# Stepwise edits to a minibinder against an ABM domain-containing protein

The target is an ABM domain-containing protein from Rhodobacterales, possibly a single domain of it.

Target sequence: MIIRIFQVTVHEGKEDEFRDFFLDTALPLMKRQDGLVSITPGLPRPESPQDFTMVMVWTDLGALRAFAGEDWRHAHIHADEANLVKARRLSHYELAESAS

Starting binder sequence: SKLEKEMKAVKKKFMRRLKKLVQAPEFTNEKFKEFWNKFAEKQKEKYGAVILQFGPNAPGFVVIDKKEKIAYLFEFSITNMSYGLYIYDLKKQ

Co-folded model of the target and the binder:
């Protein structure tokens, strides 16, 4: 199983608009993706008020490639600095045994 | 411009309708695809939009104002968790 961590920093003053999109549109869409095992959305803490994350677990690379395309390791985007998102970071890990 | 105002309204309409659609209990990825296809066809018919696909979950379109040499790009990407209307001055490129 593959862990995919999606992190975004939004522009100052865009936090509420992105939060509404993130929770009310993006998250429901993500929950319906084939091969998504789990999704954990992260809202900002006071220490980093512009930072959001989604921590995902995917069944395999095939499911992840079907979701994100051939260049699944990188964000599929042209310049987006004019709208909500200031920066993105994307990382992937092999799932080890979960601890509780 | 009038076209810029219309494109901003198109973006707002898309996002409003999508928000309602994804919250429905019966929502599926096929219903998203149907929604996108219908929405995009209207922009193609009304504005001569060129339909784009930036990835499997990143649809969009572009409308070109040839007279003013401006391109209006709309993109929605769940993969990148973003959406936007982008305005390009084609005279600079």
């Amino acid at each position: 199983m593959i862990i995919r961590i999606f992190q975004v920093t939004v522009h100052e003053g865009k936090e509420d608009e992105f939060r509404d999109f993130f929770l009310d549109t993006a998250l429901p869409l993500m929950k319906r993706q084939d091969g998504l095992v789990s999704i954990t959305p992260g809202l900002p803490r006071p220490e980093s008020p512009q930072d959001f994350t989604m921590v995902m677990v995917w069944t395999d690379l095939g499911a992840l490639r079907a979701f994100a395309g051939e260049d699944w390791r990188h964000a599929h985007i042209h310049a987006d600095e004019a709208n909500l998102v200031k920066a993105r970071r994307l990382s992937h890990y092999e799932l080890a045994e979960s601890a509780s | 411009s009038k076209l810029e105002k219309e494109m901003k309204a198109v973006k707002k309409k898309f996002m409003r309708r999508l928000k309602k659609l994804v919250q429905a209990p019966e929502f599926t990825n096929e219903k998203f695809k149907e929604f996108w296809n219908k929405f995009a066809e209207k922009q193609k018919e009304k504005y001569g939009a060129v339909i784009l696909q930036f990835g499997p979950n990143a649809p969009g379109f572009v409308v070109i104002d040839k007279k003013e040499k401006i391109a209006y790009l709309f993109e929605f990407s769940i993969t990148n968790m973003s959406y936007g209307l982008y305005i390009y001055d084609l005279k600079k490129q």

All structures, and all judgments of whether an edit strengthens, weakens or maintains binding, come from computation rather than measurement.

## Step 1: F27W

F27W is predicted to leave binding about the same, so the starting design remains the parent, the best design so far on which each step builds. Binder loop residue F27 lies against target L29 and R32, and its backbone hydrogen-bonds to R32. Tryptophan keeps these contacts and reaches target P28. Elsewhere, binder I78 loses target A26 and M30 while binder M81 picks up M30, so gains and losses may cancel.

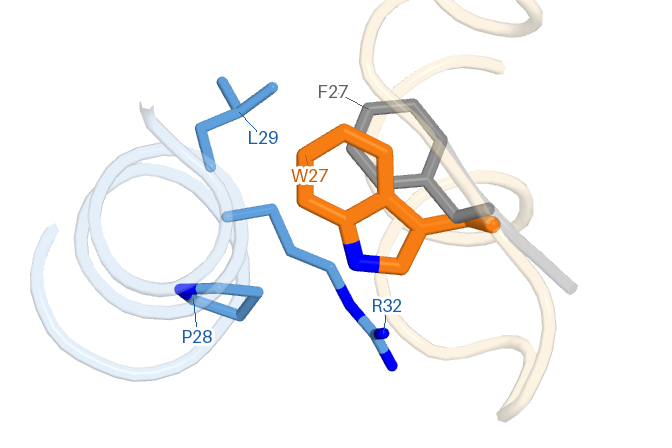
F27W, with the old side chain in gray, the new one in orange, and target P28, L29 and R32 in blue. Only one of the repeated predictions is pictured each time, with dashes for its possible hydrogen bonds; the text goes by what most predictions agree on, which may be fewer bonds.

## Step 2: M81W

Predicted binding holds steady with M81W, and the edit is not kept. From binder strand 4, methionine contacts target F6, F22 and M54. Tryptophan extends to target T53 and M56 as well, suggesting that this largely hydrophobic site has room for a ring but does not reward bulk alone.

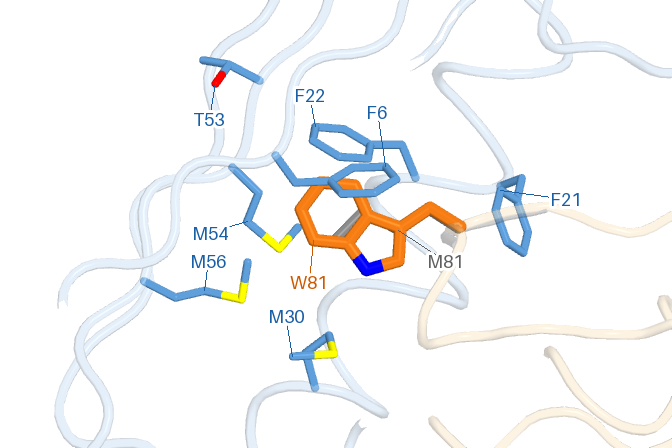
M81W among target F6, F22, T53, M54 and M56.

## Step 3: N29L

N29L is predicted to boost binding and enters the parent. In binder helix 2, asparagine hydrogen-bonds to target Q33 and the backbone of R32. Leucine gives up those bonds and rests against both residues, while binder M81 gains target M30. Arginine and glutamine have nonpolar stems, and covering them may be worth more than hydrogen bonds that water can also supply.

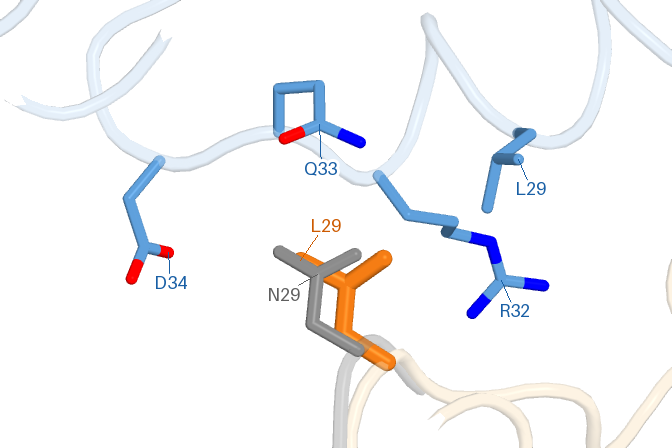
N29L beside target L29, R32, Q33 and D34.

## Step 4: V22A

The parent is retained over V22A, which is predicted to diminish binding. Valine in binder helix 1 spans T25, P28 and L29 on a target helix, whereas alanine reaches only P28. Binder N57 also stops packing against target F67. The branched side chain probably fills space between the helices that a methyl group leaves empty.

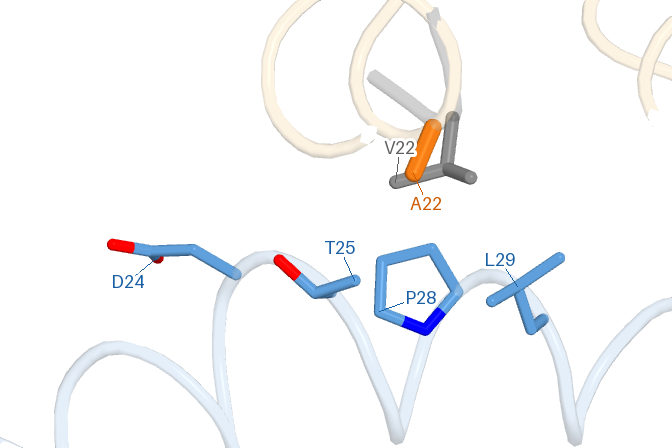
V22A facing target D24, T25, P28 and L29.

## Step 5: T79P, M81F and Y83W

Together, T79P, M81F and Y83W are predicted to boost binding, and all are carried forward. In the binder loop, P79 stays against target F67 and A68, trading threonine's hydrogen bond to the F67 backbone for a bond from its own backbone to target R4. In strand 4, F81 keeps target F6, M30 and M54 and adds F22, A26 and M56. Binder W83 retains target F21 and L84 without tyrosine's hydrogen bond to E17.

Meanwhile, binder I78 loses target A26 and M30, and binder S82 loses its bond to target R88. A stiffer loop and a well-fitted phenyl ring could outweigh these losses, but this step isolates neither.

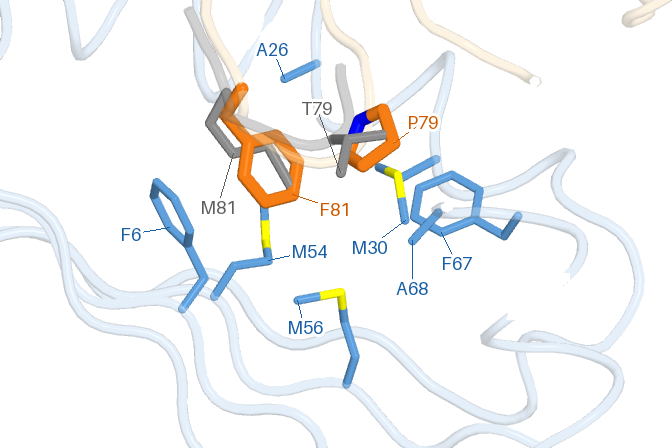
M81F and T79P with target F6, A26, M30, M54, M56, F67 and A68.

## Step 6: K8N, P56T and N57M

The combination of K8N, P56T and N57M is predicted to diminish binding and is discarded. In binder helix 1, N8 lacks lysine's contact with target E81. In a binder loop, P56 lies against target A68 and G69, but threonine only grazes A66. M57 touches target Q33 and F67 without asparagine's hydrogen bond to the F67 backbone. Although binder I78 regains target M30, any of these losses could account for the decline.

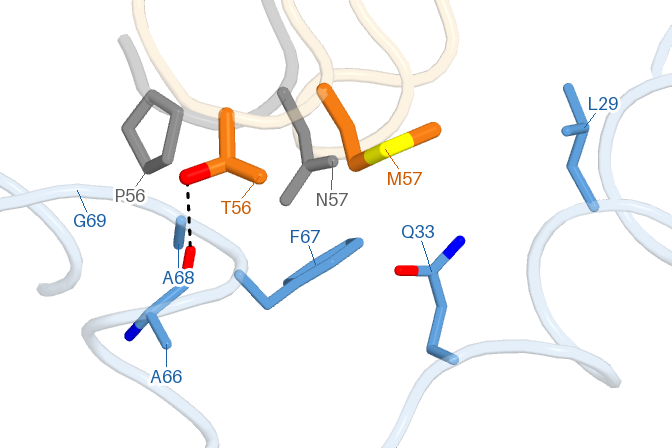
N57M and P56T near target Q33, A66, F67, A68 and G69.

## Step 7: Q23H

Q23H is predicted to diminish binding, so glutamine stays in binder helix 1. Both side chains hydrogen-bond to the backbone of target D24, and histidine also leans on that residue. Binder V22, however, loses target T25. The rigid ring may disturb the fit between the helices, though the contacts offer only a weak explanation.

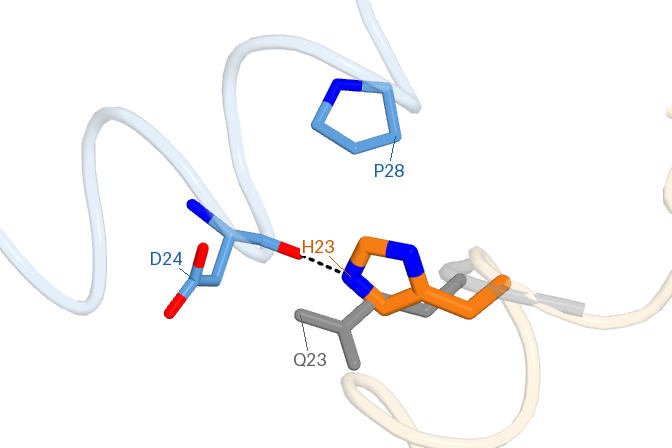
Q23H next to target D24 and P28.

## Step 8: S82G

S82G has essentially no effect on predicted binding and is not adopted. Serine in binder strand 4 only brushes target F21 and R88, and glycine is similarly marginal against F21, H78 and E81. Binder Y86 gains target A79. In this parent, the serine side chain seems to contribute little.

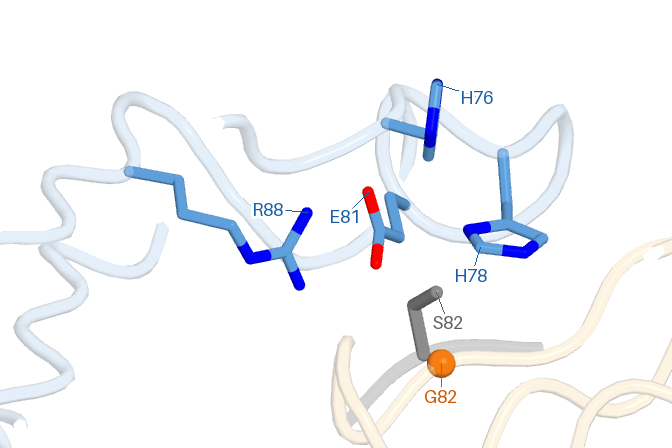
S82G with target H76, H78, E81 and R88.

## Step 9: Y86F

Removing a hydroxyl through Y86F is predicted to diminish binding, and the parent stands. Either ring in binder strand 4 contacts target H78. The differences lie elsewhere: binder F76 loses target F21, while binder S82 gains a hydrogen bond to target R88. The cost may be indirect, as the local contacts do not explain it.

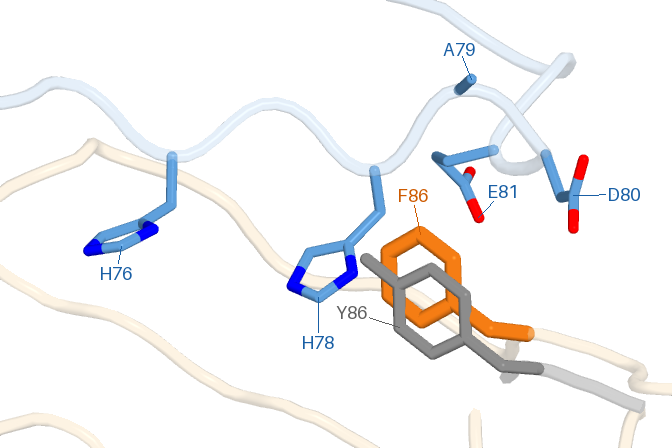
Y86F beside target H76, H78, A79, D80 and E81.

## Step 10: I78L

I78L is predicted to boost binding, giving a new parent. Isoleucine in this binder loop touches target L29 and F67. Leucine keeps both and adds A26, M30 and Q33, while binder P56 gains target F67. Because the two side chains are the same size, shape is the likely cause: branching farther from the backbone may let leucine settle more fully against the target helix.

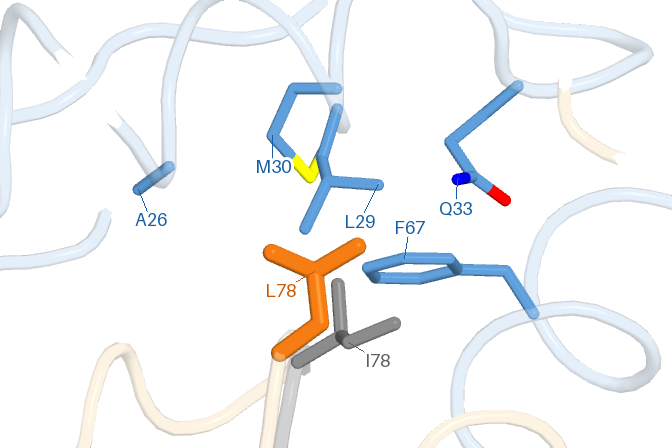
I78L among target A26, L29, M30, Q33 and F67.

## Step 11: M15T, L78V and L85V

M15T, L78V and L85V are jointly predicted to diminish binding, and none is kept. In binder helix 1, T15 loses methionine's contact with target F21. In the loop, V78 holds target L29 and F67 but gives up A26, M30 and Q33. In strand 4, V85 lacks the backbone hydrogen bond that leucine makes to target D80. Each side chain is shortened, so reduced packing is plausible, although the cost cannot be assigned to one edit.

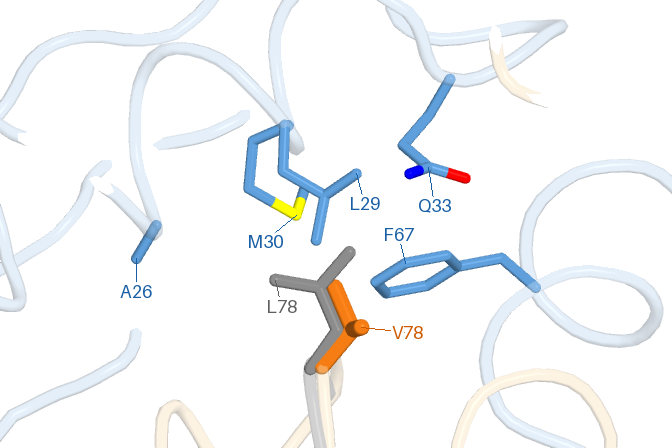
L78V with target A26, L29, M30, Q33 and F67.

## Step 12: W83Y

The reversion W83Y is predicted to preserve binding, and the parent keeps tryptophan. Both rings in binder strand 4 cover target F21 and L84. Tyrosine restores the hydrogen bond to target E17, while binder P79 loses its backbone bond to target R4. Either aromatic appears adequate, which hints that the gain in step 5 owes more to the other edits.

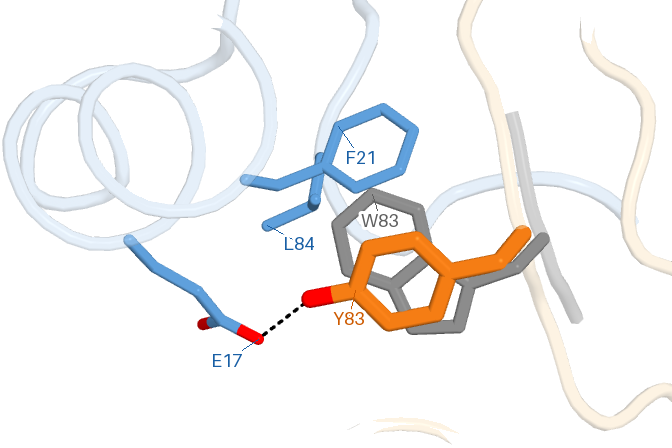
W83Y near target E17, F21 and L84.

## Step 13: P59F, W83Y and Y86F

With P59F, W83Y and Y86F, predicted binding stays level and the parent is unchanged. Position 59 in binder strand 2 makes no lasting target contact as either residue. Binder Y83 again adds a bond to target E17. Binder F86 keeps target H78 and D80, exchanges A79 for N83, and bonds to D80 through its backbone. The added hydrogen bonds bring no evident net benefit.

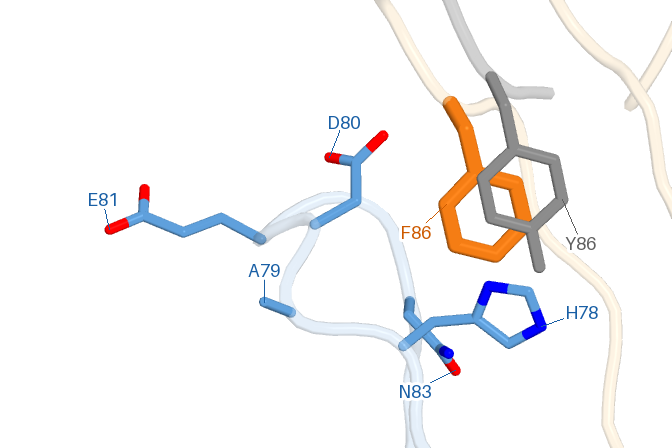
Y86F alongside target H78, A79, D80, E81 and N83.

## Step 14: Y86F

Made alone in the current parent, Y86F is predicted to leave binding much as it is, and is not retained. The binder ring stays against target H78 and D80 and swaps A79 for E81. The hydroxyl seems dispensable here, and the contrast with step 9, before I78L, suggests that the effect depends on the surrounding interface.

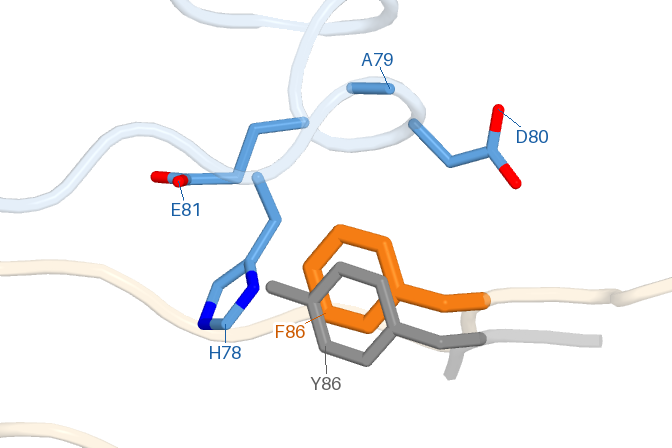
Y86F facing target H78, A79, D80 and E81.

## Step 15: L29W, P56N and P79H

Combining L29W, P56N and P79H is predicted to diminish binding sharply, and all are dropped. In binder helix 2, W29 keeps target Q33 but trades R32 for target L29. Binder P56 lies along target A66, F67, A68 and G69, whereas asparagine engages only A66, hydrogen-bonding to its backbone. Binder H79 retains target F67 and A68 but loses the backbone bond to R4. Replacing both prolines may loosen the loops, though the bulky tryptophan could also contribute.

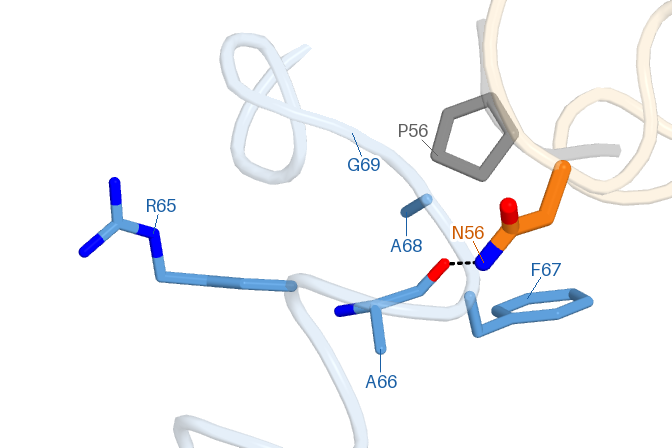
P56N beside target R65, A66, F67, A68 and G69.

## Step 16: S82G, L85M and Y86F

As a set, S82G, L85M and Y86F are predicted to boost binding, and they join the parent. All sit in binder strand 4. G82 gives up serine's packing and hydrogen bond with target E81, and the backbone bond at binder position 85 moves from target D80 to E81. F86 keeps target A79 but leaves H78 and D80.

Elsewhere, binder K11 forms a salt bridge with target E81, and binder F54 and L73 meet target H78 and A79, respectively, while binder E75 loses a hydrogen bond to H78. The benefit may come from this resettling against the target loop. S82G and Y86F give no predicted gain singly, but L85M is never tested alone, so its effect cannot be separated from the combination.

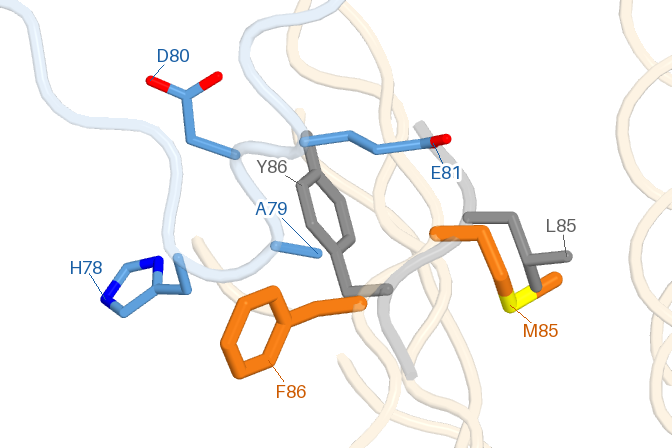
Y86F and L85M with target H78, A79, D80 and E81.

## Step 17: K19Y

No appreciable change in binding is predicted for K19Y, so lysine stays in binder helix 1. Tyrosine still touches target D24 but cannot form the salt bridge. Binder K11 and L18 gain packing against target E81 and L29, respectively, while binder V22 loses target T25. The salt bridge may be worth little, or the new packing may compensate for it.

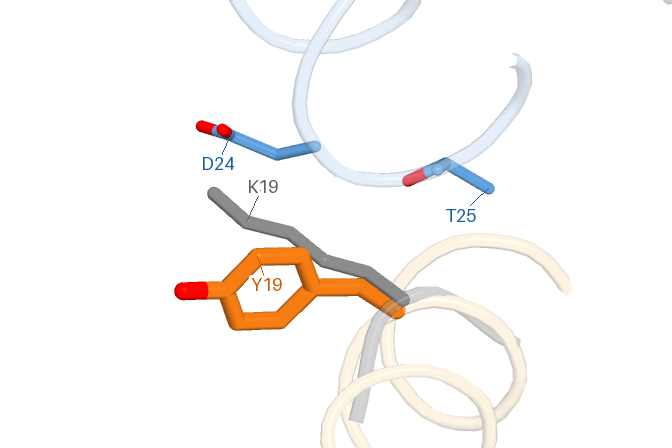
K19Y next to target D24 and T25.

## Step 18: F54P

F54P is predicted to diminish binding and is set aside. Phenylalanine in binder strand 1 rests against target H78, whereas proline has no stable target contact. Binder F86 picks up H78, but binder L73 loses target A79, and binder E75 loses both target I77 and its bond to the A79 backbone. Proline lacks a backbone NH, so it may distort the sheet as well as remove the aromatic contact.

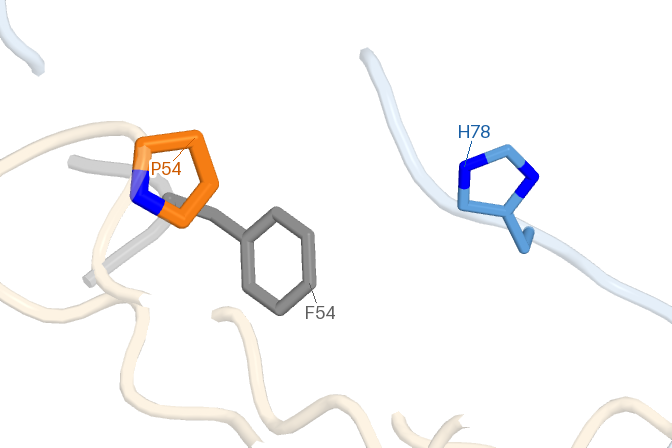
F54P beside target H78.

## The final design

The best design overall comes from step 16 and carries N29L, I78L, T79P, M81F, S82G, Y83W, L85M and Y86F. Together these edits are predicted to boost binding greatly over the start, and the interface is modelled with confidence.

Final binder sequence: SKLEKEMKAVKKKFMRRLKKLVQAPEFTLEKFKEFWNKFAEKQKEKYGAVILQFGPNAPGFVVIDKKEKIAYLFEFSLPNFGWGMFIYDLKKQ

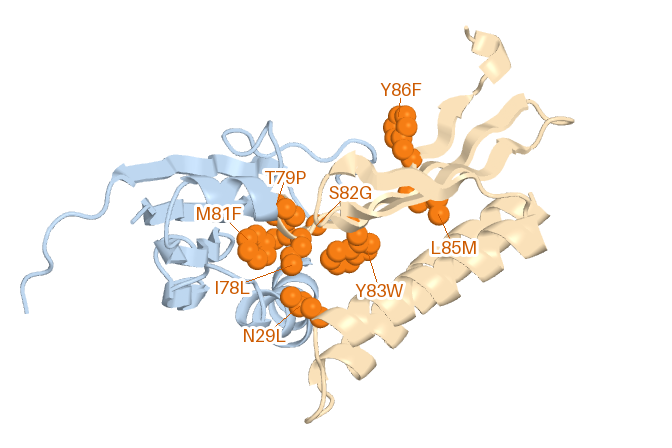
The final complex, with the target in pale blue, the binder in pale orange, and side chains that differ from the start as orange spheres.

## What the predictions favor

The predictions favor well-fitted hydrophobic side chains in the binder loop and strand spanning positions 78 to 83. Leucine is preferred to isoleucine at 78, against target A26, L29, M30 and F67. Phenylalanine at 81, reaching target F6, F22, M54 and M56, is favored in a set that includes proline at 79, whereas tryptophan at 81 alone adds nothing. At 83, either tyrosine or tryptophan covers target F21 and L84.

Along the target helix, the preferred binder residues are valine at 22, glutamine at 23 and leucine at 29, while 19 and 27 tolerate the aromatic replacements tried. The target loop from H78 to E81 is best served by phenylalanine at binder 54 and by the combination of G82, M85 and F86, with binder K11 pairing with target E81.

The predictions argue against shrinking binder V22 or placing proline at 54. On the weaker evidence of combined edits, they also discourage shortening binder M15 or L78, or replacing P56, N57 or P79 around target F67 and A68. Extra bulk or an extra hydrogen bond is not reliably rewarded, and close nonpolar fit appears to matter more.